# Design review: a minibinder against a Sporosarcina C39 family peptidase

The target was a C39 family peptidase from an unclassified Sporosarcina, possibly a single domain of the full protein. The site combined helices rich in lysine and arginine with a neighboring stretch of aromatic side chains.

Target sequence: MPFVKEFQGRSQFDTSIDPKFRSSACSPVTASVIIHDLNLPISRVPVNKLYKLLGTTRIGLFTWRFVHRLAKLLGDGWEVRKCTLSEVLGELENGRPVAAKFDKWFSFKWSGHYEFDYHWVPVIGYEKTADDVILAIHDNGSPSSPSTVRFVSYRKNQEVLSFVKISPKLKGH

The starting binder had 81 residues and three helices: MVDLSSMSDDELYEYAGFDLEDFEDSLRQNKRQLRAMEDFARNAPLSPEDRAEAEELLKAFRAVVRRQERELRRRERRARQ

In silico complex, binder last:
């Protein structure tokens, strides 16, 4: 089962994060833990600043804005874009985490029941089954519980899931 | 390389190239999305519980848009100095 090794998750309710940001900080925390795992220089930017730089609000962050803002922050050496499940699996095989968003609200699936109504998390592993892919996510915690690894069904959540890959642009190897 | 962690918010915005036009575009897109969600809420066959949850989200989103409109006016005044 492919897993990103020694991934360091983080709670969006961590005391270093401004109280007014905590309940809507899942996107900048997801970005922060991924850029840290990739050992990128921007990883030293505090979550409070990243929250502002990504354009996060208390209703969250749209995928297109996450992609646009993060691509600019990482520069031309990095590709940031929405990707398919197949591409997610490829990134995980290469040891890179992938950003995932669950979003029933802005995708207009309001009556559905999903693992999360609205949440950004890093995907750090997967396991294929006969008819599903089980994603390992490093959840960003809650007010009452810490960041932990959780396992979620792709099939049960696919209508509200979107993924963003963050990959090096390698030329002239 | 440049130490991004020591930069002020304005310095980071300038380094990343996020300007007033980017803010205006983001606000325009938020308003478009809010309008679409309000239209959906009017027509959707929601349970009372789902409708209450949706209305709480819409309240929050309206507040976000109003705050961004105020911030846009503040930035426009600053740009005219």
């Amino acid at each position: 089962m492919p897993f990103v090794k020694e991934f360091q998750g983080r709670s969006q309710f961590d005391t270093s994060i401004d109280p007014k940001f905590r309940s809507s900080a899942c996107s900048p925390v997801t970005a922060s833990v991924i850029i840290h795992d990739l050992n990128l220089p921007i990883s030293r930017v505090p979550v409070n600043k990243l929250y502002k730089l990504l354009g996060t609000t208390r209703i969250g962050l749209f995928t297109w804005r996450f992609v646009h803002r993060l691509a600019k922050l990482l520069g031309d050496g990095w590709e940031v874009r929405k990707c398919t499940l197949s591409e997610v699996l490829g990134e995980l095989e290469n040891g890179r985490p992938v950003a995932a968003k669950f979003d029933k609200w802005f995708s207009f699936k309001w009556s559905g029941h999903y693992e999360f109504d609205y949440h950004w998390v890093p995907v750090i592993g997967y396991e294929k089954t006969a008819d599903d892919v089980i994603l390992a996510i490093h959840d960003n915690g809650s007010p009452s519980s810490p960041s932990t690894v959780r396992f979620v069904s792709y099939r049960k959540n696919q209508e509200v899931l979107s993924f963003v890959k963050i990959s090096p642009k390698l030329k002239g190897h | 390389m440049v130490d991004l962690s020591s930069m002020s918010d304005d310095e980071l915005y300038e380094y990343a190239g996020f300007d007033l036009e980017d803010f205006e575009d983001s606000l325009r897109q938020n308003k478009r999305q809010l309008r679409a969600m309000e239209d959906f809420a009017r027509n959707a066959p929601l349970s009372p519980e789902d409708r209450a949850e949706a209305e709480e989200l819409l309240k929050a989103f309206r507040a976000v848009v109003r705050r961004q409109e105020r911030e846009l006016r503040r930035r426009e005044r600053r740009a005219r100095q």

All structures and binding effects described here were computed, not measured. Each mutant was compared with the parent, meaning the best design up to that point.

## The aromatic patch and the basic helix

In the presence of F40V+L57D, predicted binding appeared greatly diminished. In the parent, binder F40 lay against target F108 and W110, and binder L57 against target W105. The mutant could not be placed reliably, so its contacts were unknown. A smaller side chain at 40 and a charge beside tryptophan at 57 could each have spoiled the hydrophobic fit.

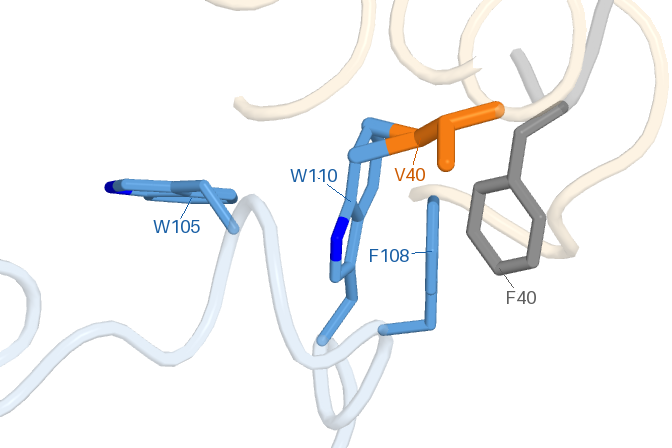
F40V near target W105, F108 and W110, with the old side chain gray, the new one orange and target residues blue. Throughout, dashed lines are the polar contacts of just the one model drawn; some don't hold up in repeat predictions, and the text doesn't count them.

With D22T made, modelled binding was probably compromised. Binder D22 had formed a hydrogen bond to target H68 and a salt bridge to target R69, whereas threonine only grazed H68. Binder N30 gained a hydrogen bond to target R65, but this apparently could not make up for removing a carboxylate from such basic surroundings.

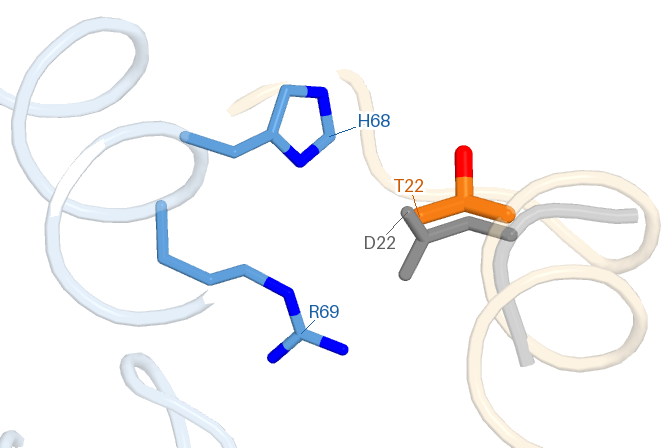
D22T beside target H68 and R69.

For the R67M+Q68D mutant, predicted binding improved, and it became the parent. Binder position 67 had no stable contact before or after, while position 68 went from brushing target T57 to brushing target R65. Binder D22 switched its salt bridge from target R69 to K72, which also gained a hydrogen bond to the backbone of binder G17. A more negative binder may have suited the basic site, although neither change was tested alone.

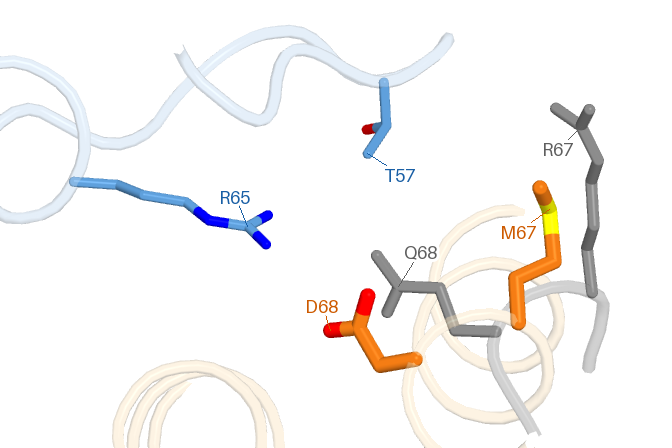
R67M+Q68D with target T57 and R65.

## Helix 1 and the loop that follows

When F18D was applied, binding was expected to weaken sharply. The ring of binder F18 had nestled among target L53, R69, K72 and L73. Aspartate instead formed salt bridges to target R65 and R69 and a hydrogen bond to H68, while binder Y13 lost its hold on target K52 and L53. Even among basic residues, charge pairing seemed a poor substitute for nonpolar packing here.

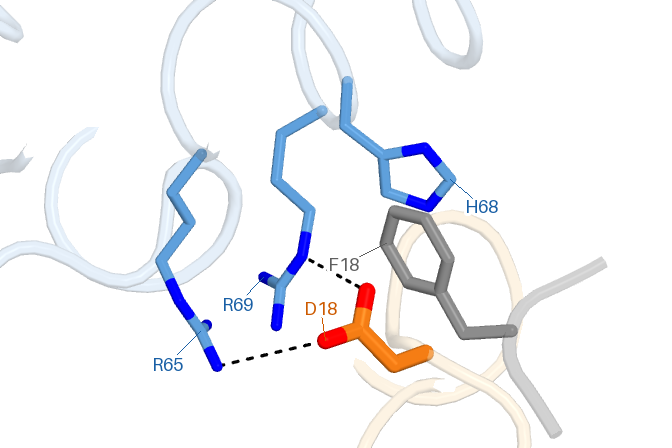
F18D with target R65, H68 and R69, the old binder superimposed on the new pose.

Versus the parent, Y13L was predicted to be the stronger binder, and the change was kept. Tyrosine had touched target L53 and hydrogen-bonded to the backbone of target K52. Leucine retained only the L53 contact. It may have fitted that nonpolar surface more comfortably, but the contacts alone did not explain the gain.

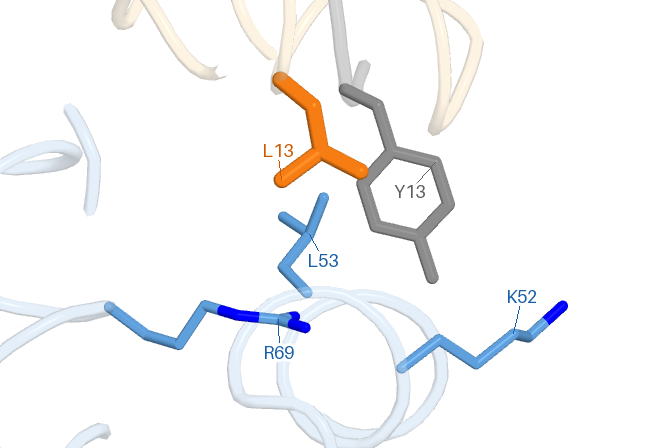
Y13L near target K52, L53 and R69.

## Around target W64 and the binder's N-terminal region

Per the model, S26A+Q29N+N30S+V64M probably left recognition of the target about the same, so the parent stayed. Binder position 26 traded a hydrogen bond to target R65 for packing against target W64, which positions 29 and 30 continued to touch. Binder position 64 kept target T57 and exchanged I59 for F62. These positions may have been tolerant, or opposing effects may have cancelled.

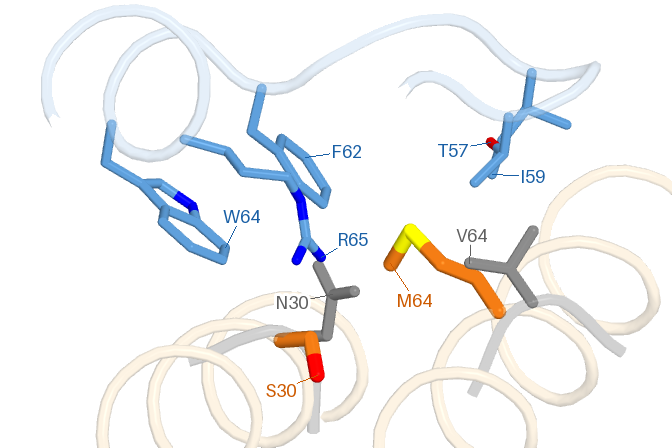
V64M and N30S with target T57, I59, F62, W64 and R65.

In the presence of S5A+Q29I, computed binding appeared much diminished. Binder S5 had skimmed target R44, and alanine made similarly faint contact with R44, V45, P46 and K49. Binder position 29 stayed against target W64. Farther away, binder A41 and L46 replaced D50 and E53 against target W110. These shifts did not clearly account for so large a loss, and neither change could be singled out.

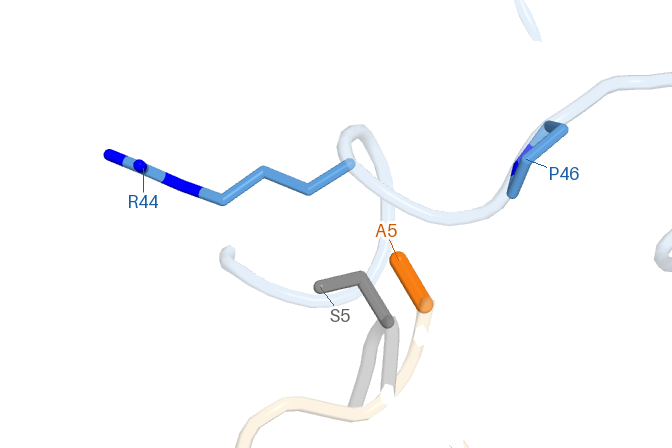
S5A beside target R44 and P46.

With A16V made, predicted binding was severely compromised. Both side chains rested on target L73, but with valine present, binder F18 lost contact with target K72 and L73, and binder D22 lost its hydrogen bond to target H68. The branched side chain plausibly crowded a close approach and displaced its neighbors.

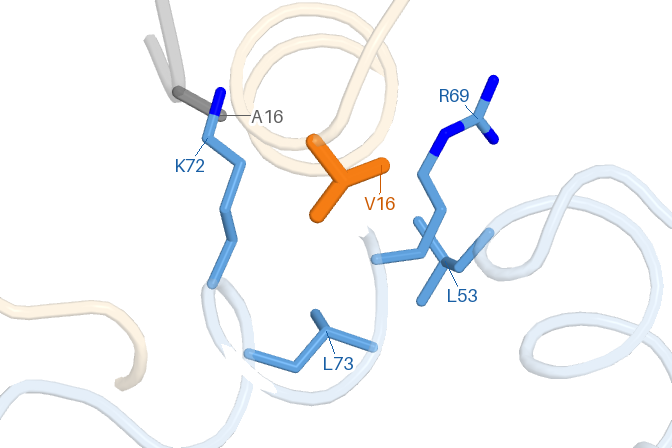
A16V with target L53, R69, K72 and L73, the old binder superimposed on the new pose.

For the S8T+D68S mutant, modelled binding probably deteriorated. Binder position 8 gave up only a glancing contact with target K49, although neighboring D9 lost its salt bridge to that lysine. Binder D68 had by now formed a salt bridge to target R65, whereas serine found no lasting partner. Lost charge pairing was a reasonable explanation, with the share of each change unresolved.

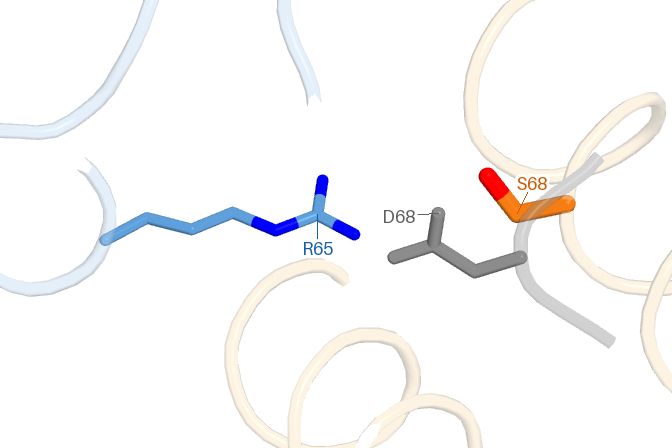
D68S beside target R65.

## Target F62, W64 and the ends of the interface

When S5N+Q33E+D50H+E53K was applied, binding was expected to strengthen, and all four changes were carried forward. Binder N5 hydrogen-bonded to the backbone of target R44, a residue serine had hardly reached. Binder E33 kept the glutamine's contact with target F62 and added packing and a hydrogen bond to target W64, whose indole NH is a natural donor for a carboxylate. Like their predecessors, binder H50 and K53 lay against target W110, with K53 also on W105. The new hydrogen bonds may have helped, but the gain belonged to the set.

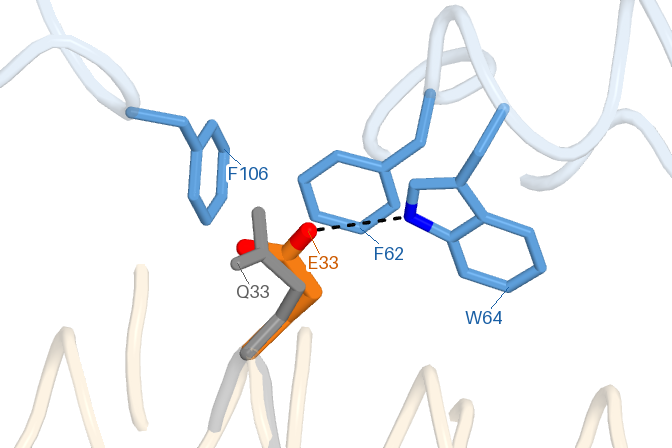
Q33E with target F62, W64 and F106.

Versus this parent, E33R was predicted to be the weaker binder. Arginine still leaned on target F62 and W64, but the hydrogen bond to W64 was gone. Since the arginine side chain cannot accept such a bond, this single change supported a role for an acceptor at binder position 33, though the charge reversal may also have mattered.

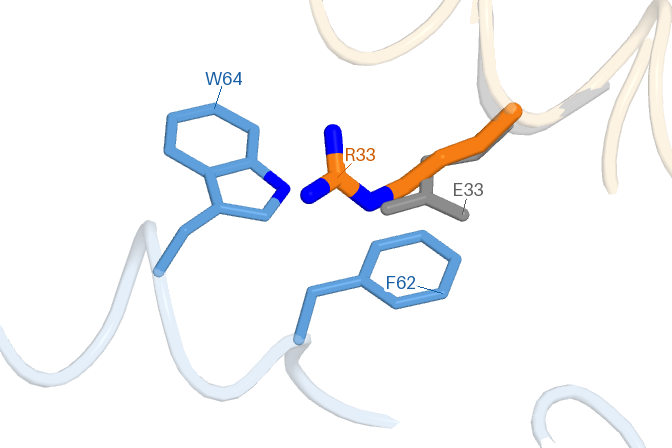
E33R beside target F62 and W64.

Per the model, N5Q+E33N probably impaired recognition of the target. Binder Q5 preserved the hydrogen bond to the backbone of target R44 and added packing there. Binder N33 kept target F62 but lost W64 altogether. Asparagine can accept a hydrogen bond but may have been too short to reach, and a cost from N5Q could not be excluded.

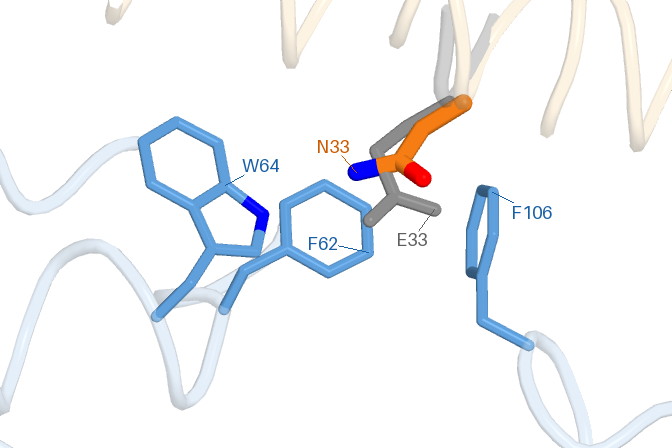
E33N with target F62, W64 and F106.

In the presence of N5L+L13A+H50W+D68L, predicted binding appeared drastically diminished. In the parent, these positions had supplied, respectively, the hydrogen bond to target R44, packing on target L53, packing on target W110 and the salt bridge to target R65. No trustworthy arrangement emerged for the mutant. Removing polar partners while shrinking one packing residue and enlarging another may have disturbed too much at once.

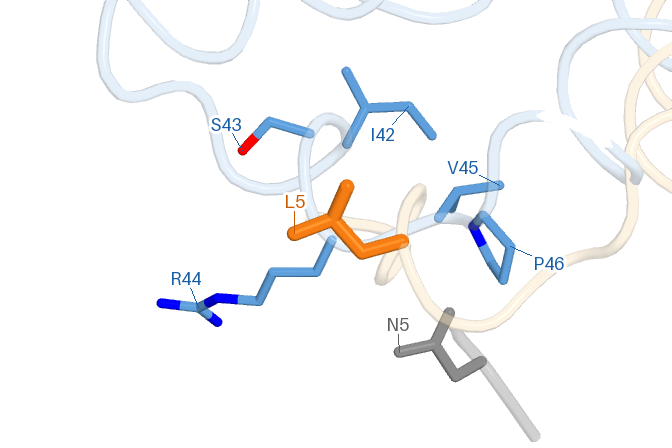
N5L near target I42, S43, R44, V45 and P46, the mutant superimposed on the parent's pose.

## The middle of helix 3

With F61L made, modelled binding was essentially untouched, and the parent kept F61. Leucine met the same target residues as phenylalanine, namely I59, F62 and F106. This suggested that hydrophobic bulk was enough here, without an aromatic ring.

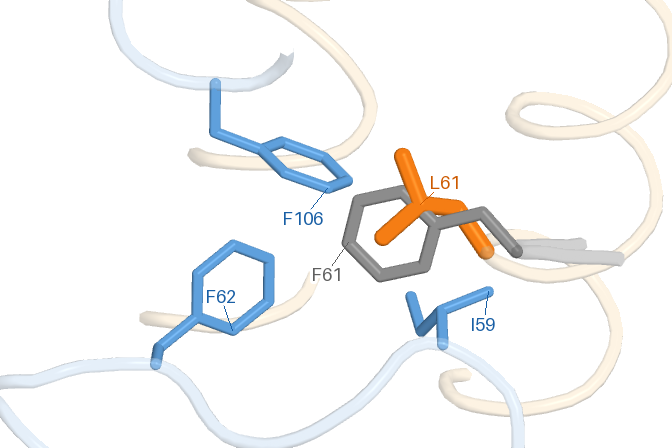
F61L among target I59, F62 and F106.

For the K59E mutant, predicted binding persisted about unchanged, and the change was not adopted. Binder K59 had no consistent partner, and glutamate came only fleetingly near target R58. The position was probably too peripheral for its charge to matter.

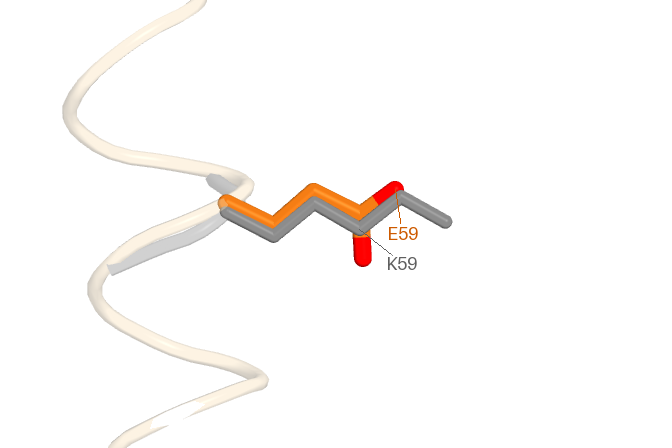
K59E, with no target residue close enough to be drawn.

## The interface as a whole

The best design was S5N+Y13L+Q33E+D50H+E53K+R67M+Q68D. It was predicted to bind far better than the starting binder, and its interface was modelled with confidence.

Final sequence: MVDLNSMSDDELLEYAGFDLEDFEDSLRQNKRELRAMEDFARNAPLSPEHRAKAEELLKAFRAVVRMDERELRRRERRARQ

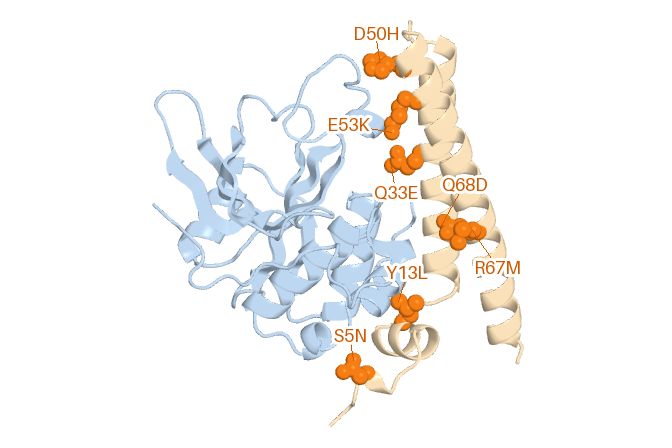
The final complex, with the target pale blue, the binder pale orange and side chains that differ from the start as orange spheres.

The predictions favored nonpolar packing at both ends of the site. At one end, that meant binder L13 on target L53, a small A16 against target L73, and the F18 ring among target H68, R69, K72 and L73. At the other, binder M37, F40 and L57 covered the target's W105, F106, F108 and W110 patch, with either phenylalanine or leucine at binder position 61.

Between these regions, the predictions favored well-placed acids: binder D22 by target H68 and K72, and binder E33 reaching target W64. Binder D68 opposite target R65 and a hydrogen-bonding amide at binder position 5 also featured in the best design, though both were only tested alongside other changes. The predictions argued against valine at binder position 16, aspartate at 18, threonine at 22 and arginine at 33, and against the pairs F40V+L57D and S5A+Q29I. Negative charge appeared to suit this target where it met a polar partner without displacing hydrophobic packing.